# Shaping a minibinder against ribosomal protein uS17

Our target is uS17, a protein of the small ribosomal subunit, from Planctomycetota. The site combines a short helical stretch with neighbouring strands.

Target sequence: MAEKTTSSTNDAIQSTQVGVVESDTRDKTRKVVIRWSVKHPKYGKYMRRRTVLHVHDEGNESRNGDTVEIIQCRPISKTKRWKLVRVVRKGTSVEAIQA

Starting minibinder, 90 residues: SPEEERHIGFFYNKMYTLRQFGREILARARQKNYKKAAEVLSDFMDLAQTTDQSTRAAFRDNQELLREFLRELYRLKRDVLRRLAEILNQ

A model of the two together, with the target as the first chain:
Amino acid sequence: MAEKTTSSTNDAIQSTQVGVVESDTRDKTRKVVIRWSVKHPKYGKYMRRRTVLHVHDEGNESRNGDTVEIIQCRPISKTKRWKLVRVVRKGTSVEAIQA
Amino acid sequence: SPEEERHIGFFYNKMYTLRQFGREILARARQKNYKKAAEVLSDFMDLAQTTDQSTRAAFRDNQELLREFLRELYRLKRDVLRRLAEILNQ
């Protein structure tokens, strides 16, 4: 018997986006802002966009100000179609240890 | 195509973030905060690798666009590293 690898792994690689967390007040839910503003090298259009996404963060790993990588997934709820892949870079200072 | 245009947006979203990381690397290095600069550089290189991989997957059927996007990514990587080396050698 042959089993096919699902295409969801390839979509995950292709579909990730990076944004900044703007709200972390809800359990397992983050408001993430996605930005891009560049000129397409072949088609000539200037793309300048800002989009807000609701992102599922099962482990509450991200905080307001963090830069995060997210991936589109099947809806977890009516408004959450994205989940956290990882925190790319923490954006707020950790005040617990002074250097 | 609409799907292609979406993935173009994903690439430039990551390039925007990479440029922001690059600015911080250089700013920290100019402040002689080499530990922080190295931390941001590590995050920069990691995201650049992710961007390389996702771009190759997304545009494997459009070699002209793939070539142009990878050229942009590699140019950004090279520019940040060159400018960092200049600061460290000052």

On the target, the helix presents N10, I13 and Q14, a loop carries T16, and the strands offer hydrophobic V18, W36 and V88 alongside positively charged R35, R86 and R89. All structures and binding effects here are computed predictions, not laboratory measurements.

Each mutant is built on and compared with the current lead, initially the starting design.

## 1. I8H

Binder I8, in helix 1, has no stable target contact. Is I8H predicted to favour or disfavour binding?

Result: It does neither, and the lead stays. Histidine also finds no lasting partner, which probably explains the tie.

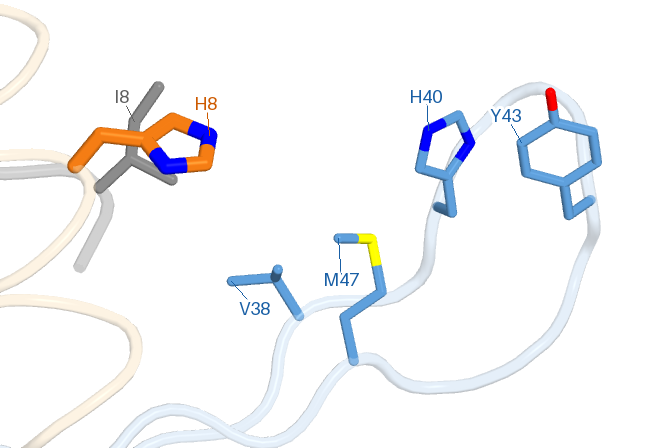
I8H with target V38, H40, Y43 and M47; close-ups show the old side chain in gray, the new in orange and target residues in blue. These views use one predicted model apiece and draw its polar contacts as dashes; only those that persist from model to model count as bonds in the text.

## 2. A58S

Binder A58, in helix 2, grazes target Q14. Does A58S give better predicted affinity than the current lead has?

Result: No, about equal, so alanine stays. Serine also grazes Q14. Binder H7 and A57 lose their hydrogen bonds to that residue, at no evident net cost.

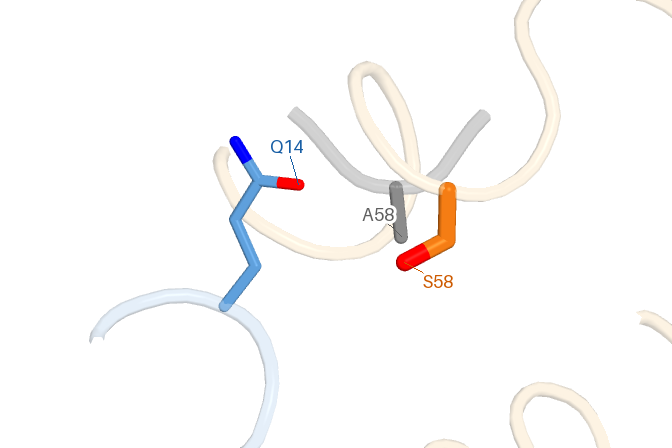
A58S beside target Q14.

## 3. E39S and A57I

In helix 2, binder E39 has no regular target partner, while A57 rests against target Q14 and hydrogen-bonds to it through the backbone. Is the binder improved by E39S with A57I?

Result: It appears so in the prediction, and this mutant becomes the lead. S39 hydrogen-bonds to target R89, and I57 trades Q14 for packing against target N10, while binder E24 loses its salt bridge to R89. Either the new polar bond or the larger hydrophobic side chain could be responsible.

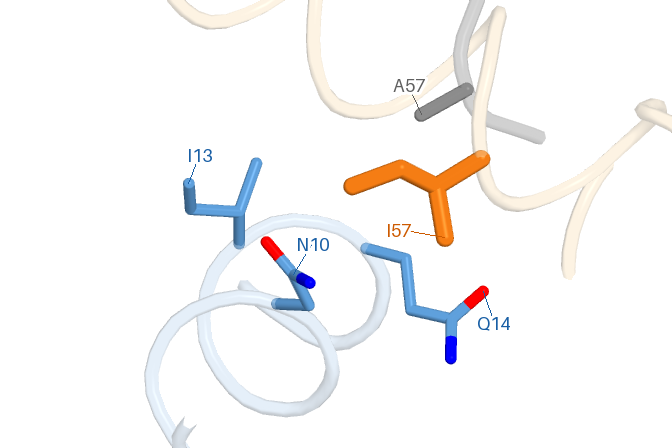
A57I with target N10, I13 and Q14.

## 4. K14R

Binder K14, in helix 1, hydrogen-bonds to target T16, including its backbone. Should we expect K14R to favour or disfavour binding?

Result: It disfavours predicted binding. Arginine still bonds to T16 and gains a salt bridge with target E69, but loses the backbone bond. Lysine's compact charged tip may fit this loop better.

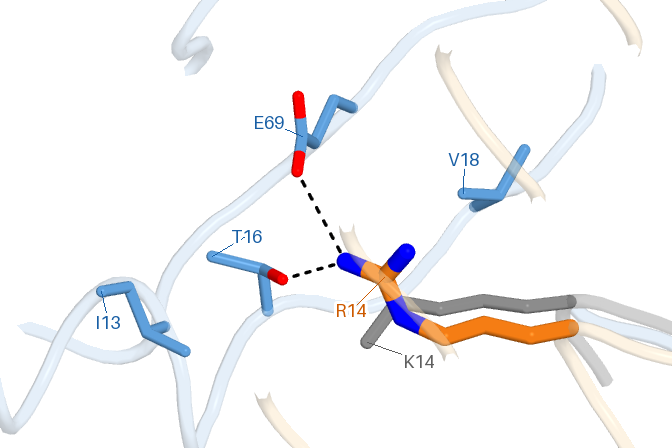
K14R with target T16, V18 and E69.

## 5. R6H and Q53W

Binder R6, in helix 1, brushes target Q72, and Q53, in helix 2, just reaches target I13. Do R6H and Q53W raise predicted affinity?

Result: No, it is about equal, and neither is kept. Neither new ring holds a target contact, although binder A58 now leans on target Q14. Both positions seem peripheral.

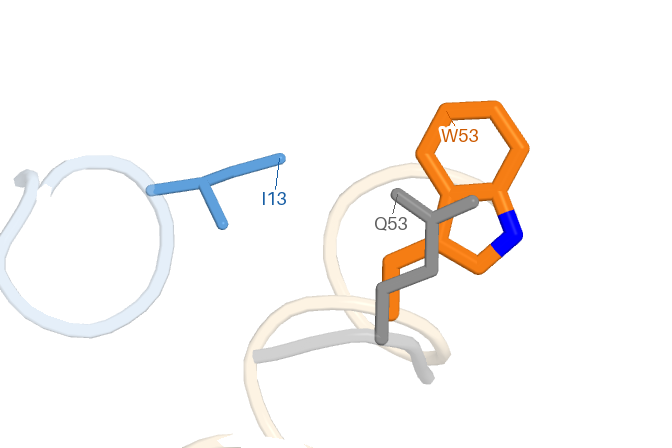
Q53W with target I13.

## 6. E72R

Binder E72 sits in helix 3, away from the target. Is the binder improved by the charge reversal E72R?

Result: It appears not; predicted binding hardly changes, and the lead stays. Arginine is also out of reach. Binder N13 gains contact with target I34, without apparent benefit.

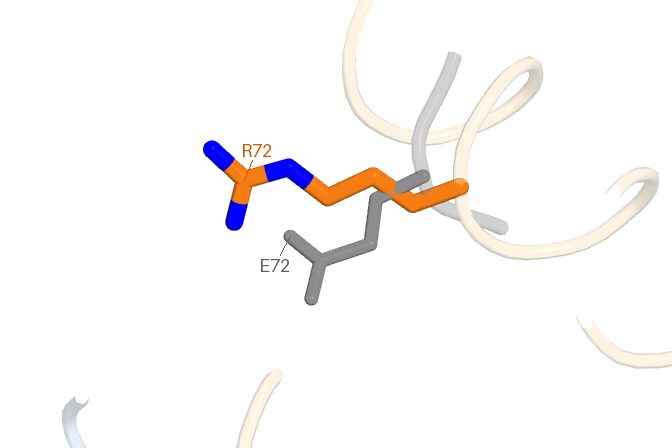
E72R, with no target residue near enough to draw.

## 7. Y16E

Binder Y16, in helix 1, lies against target R35 and W36. Does Y16E favour or disfavour modelled binding?

Result: It strongly disfavours it, and the binder can no longer be placed reliably. Glutamate might seem a natural partner for arginine, but it probably cannot replace the broad surface an aromatic ring offers R35 and W36.

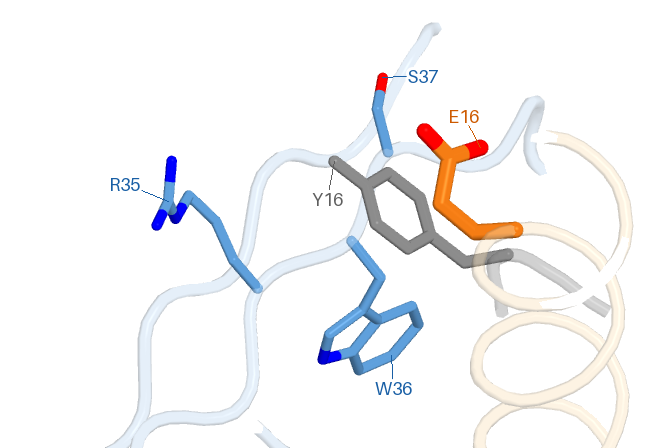
Y16E with target R35, W36 and S37.

## 8. T17R

Binder T17, in helix 1, nestles against target V18. Does T17R give better predicted affinity?

Result: No, far poorer, with no trustworthy arrangement of the complex. A long, charged side chain probably fits badly against this hydrophobic spot.

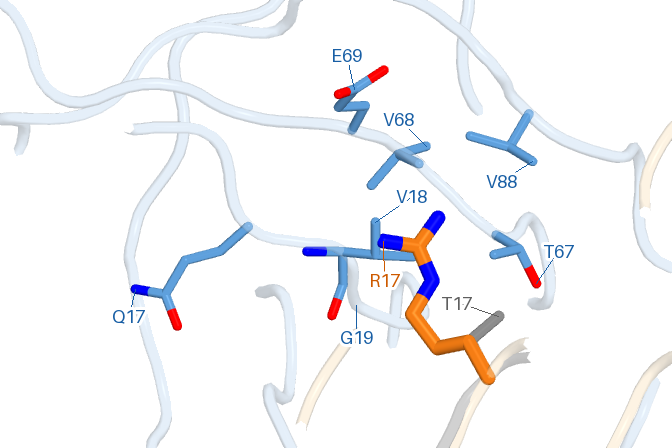
T17R laid onto the current lead's pose, with target V18, T67, E69 and V88.

## 9. F10Y and F21M

In helix 1, binder F10 covers target S15 and Q17, while F21 meets target T67, V88 and R89. Is the binder improved by F10Y with F21M?

Result: It appears not; predicted binding worsens sharply, and the placement becomes uncertain. The added hydroxyl may crowd position 10, or methionine may fill the space at 21 less well than a ring. We cannot separate the two.

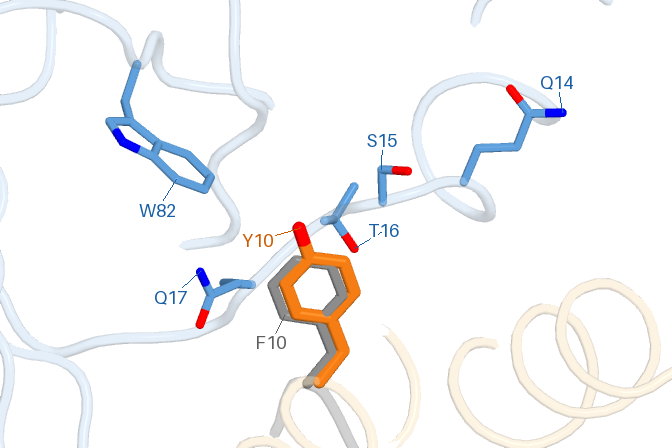
F10Y with target S15, Q17 and W82.

## 10. D46Y and S54L

In helix 2, binder D46 forms a salt bridge with target R86, and S54 skims target I13 and Q14. Are D46Y and S54L predicted to favour or disfavour binding?

Result: Together they disfavour it heavily. Y46 lies against R86 and L54 against I13, but the salt bridge is gone. Losing that charge pair is a plausible cause, though leucine's bulk may contribute.

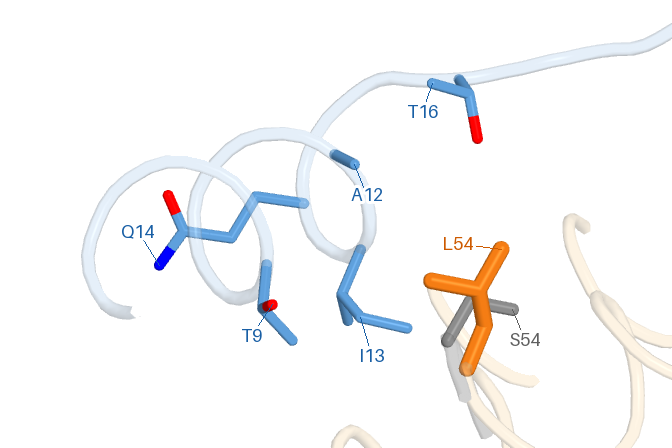
S54L with target A12, I13 and Q14.

## 11. E68Y

Binder E68, in helix 3, makes no persistent target contact. Does E68Y give better computed affinity?

Result: No, poorer. Tyrosine makes no persistent contact either, so the contacts leave this loss unexplained.

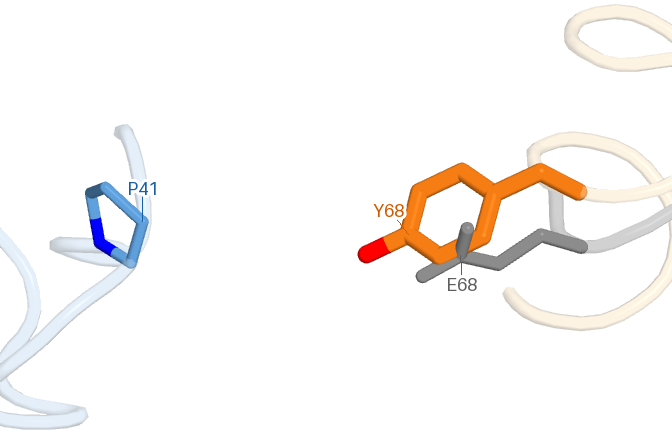
E68Y with target P41.

## 12. F10E and K36R

Binder F10 rests on target S15 and Q17, while K36, in helix 2, sits near the similarly charged target R89. Is the binder improved by F10E with K36R?

Result: It appears not; modelled binding is much worse, and the binder shifts position. E10 keeps S15 but loses Q17, and R36 remains near R89. Since the charge at 36 is unchanged, the missing ring is the likelier cause, though it is not isolated.

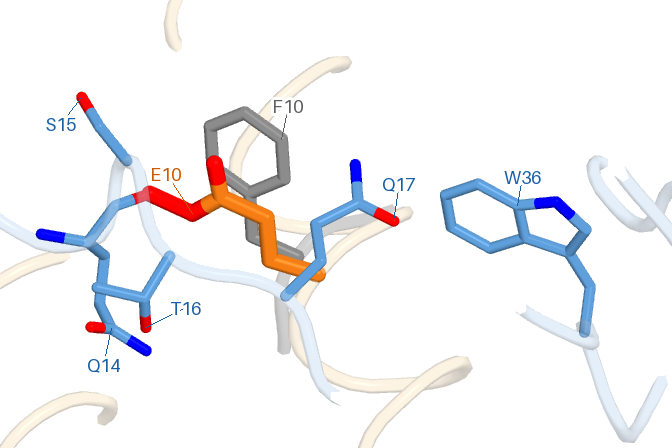
F10E with target S15, Q17 and W36.

## 13. R6L and D43F

Binder R6 lightly meets target Q72, and D43, in helix 2, forms a salt bridge with target R89. Do R6L and D43F favour or disfavour predicted binding?

Result: They greatly disfavour it, leaving no dependable model of the complex. Position 6 tolerates histidine in mutant 5, so suspicion falls mainly on replacing R89's acidic partner with a bulky ring.

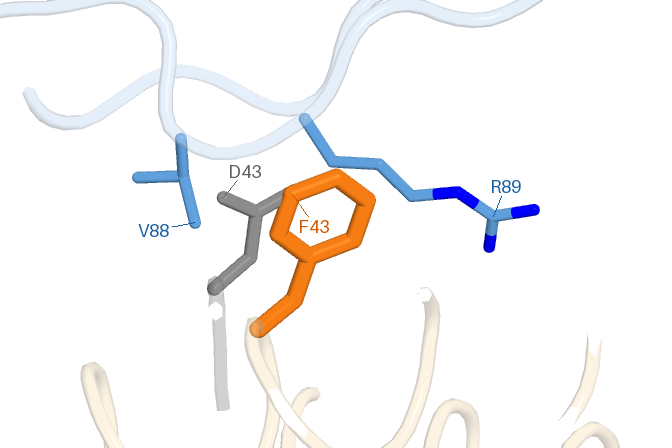
D43F with target V88 and R89.

## 14. V40A and S54A

In helix 2, binder V40 presses against target R89, while S54 only brushes target I13 and Q14. Do V40A and S54A give better predicted affinity than the current lead has?

Result: Yes, better, and both are carried forward. A54 settles against I13 and Q14. A40 scarcely reaches R89, but binder E24 regains its salt bridge to that arginine and S39 adds a backbone hydrogen bond. Trimming position 40 may let R89 approach polar partners, and alanine may suit the target helix better than serine; neither change gets sole credit.

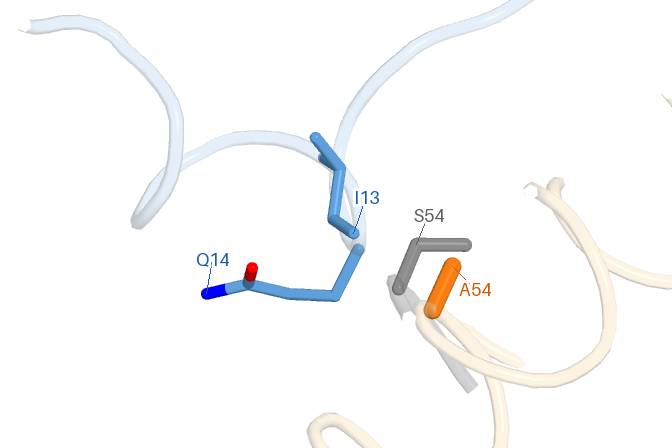
S54A with target I13 and Q14.

## 15. T17V

Binder T17 still sits against target V18. Is the binder improved by T17V?

Result: It appears so; predicted binding improves, and this mutant takes the lead. V17 keeps the V18 contact. Elsewhere, binder N13 stops packing against V18, and binder R23 nears the like-charged target R48. Valine replaces threonine's hydroxyl with a methyl at similar size, probably a better match for a hydrophobic neighbour. That reading also fits T17R.

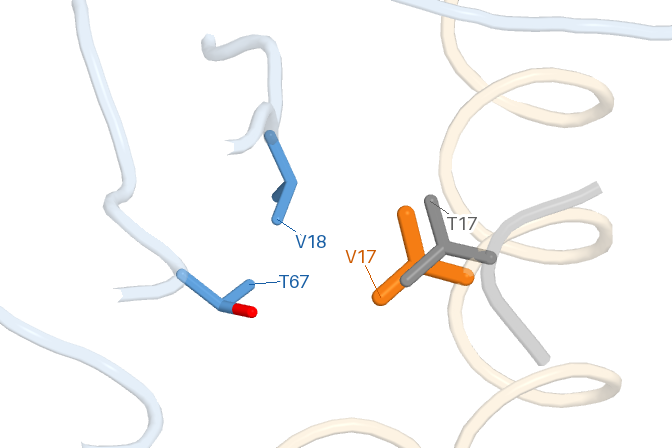
T17V with target V18 and T67.

## 16. N13W

Binder N13, in helix 1, hydrogen-bonds to the backbone of target V18 and R35. Is N13W expected to favour or disfavour binding?

Result: It strongly disfavours predicted binding, and no convincing placement emerges. Tryptophan probably cannot reproduce the small amide's ability to both donate and accept hydrogen bonds, and may be too large.

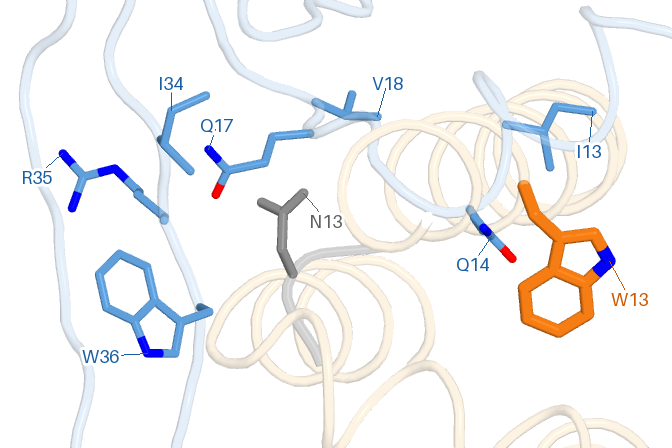
N13W laid onto the current lead's pose, with target V18, I34, R35 and W36.

## What this target wants

The best design is mutant 15, carrying T17V, E39S, V40A, S54A and A57I. It is predicted to bind far better than the start, with a confidently modelled interface.

Final sequence: SPEEERHIGFFYNKMYVLRQFGREILARARQKNYKKAASALSDFMDLAQTTDQATRIAFRDNQELLREFLRELYRLKRDVLRRLAEILNQ

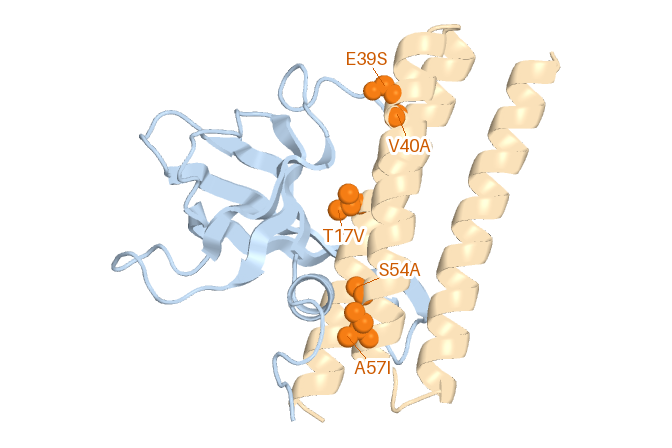
The final complex, with the target pale blue, the binder pale orange and side chains that differ from the start as orange spheres.

On binder helix 1, the predictions favour N13 and K14 for hydrogen bonds to the target backbone, aromatic Y16 against target R35 and W36, and a compact hydrophobic residue at 17 against target V18. They also support keeping F10 and F21, although that evidence comes from paired changes.

Around the target's arginines, the favoured design places acids and small side chains: binder E24, S39 and D43 engage R89, with A40 leaving room, and binder D46 pairs with R86. Against the target helix it sets binder H7, T50, a small A54, a hydrophobic I57 and the backbone of A58. The helix 2 gains come in pairs, so individual contributions remain uncertain.

The predictions argue against bulky residues at binder positions 13 and 17, arginine at 14, acids in place of interface rings, and rings in place of salt-bridging acids. Changes at positions out of contact offer no gain on their own here, and E68Y shows that they can still carry a predicted cost.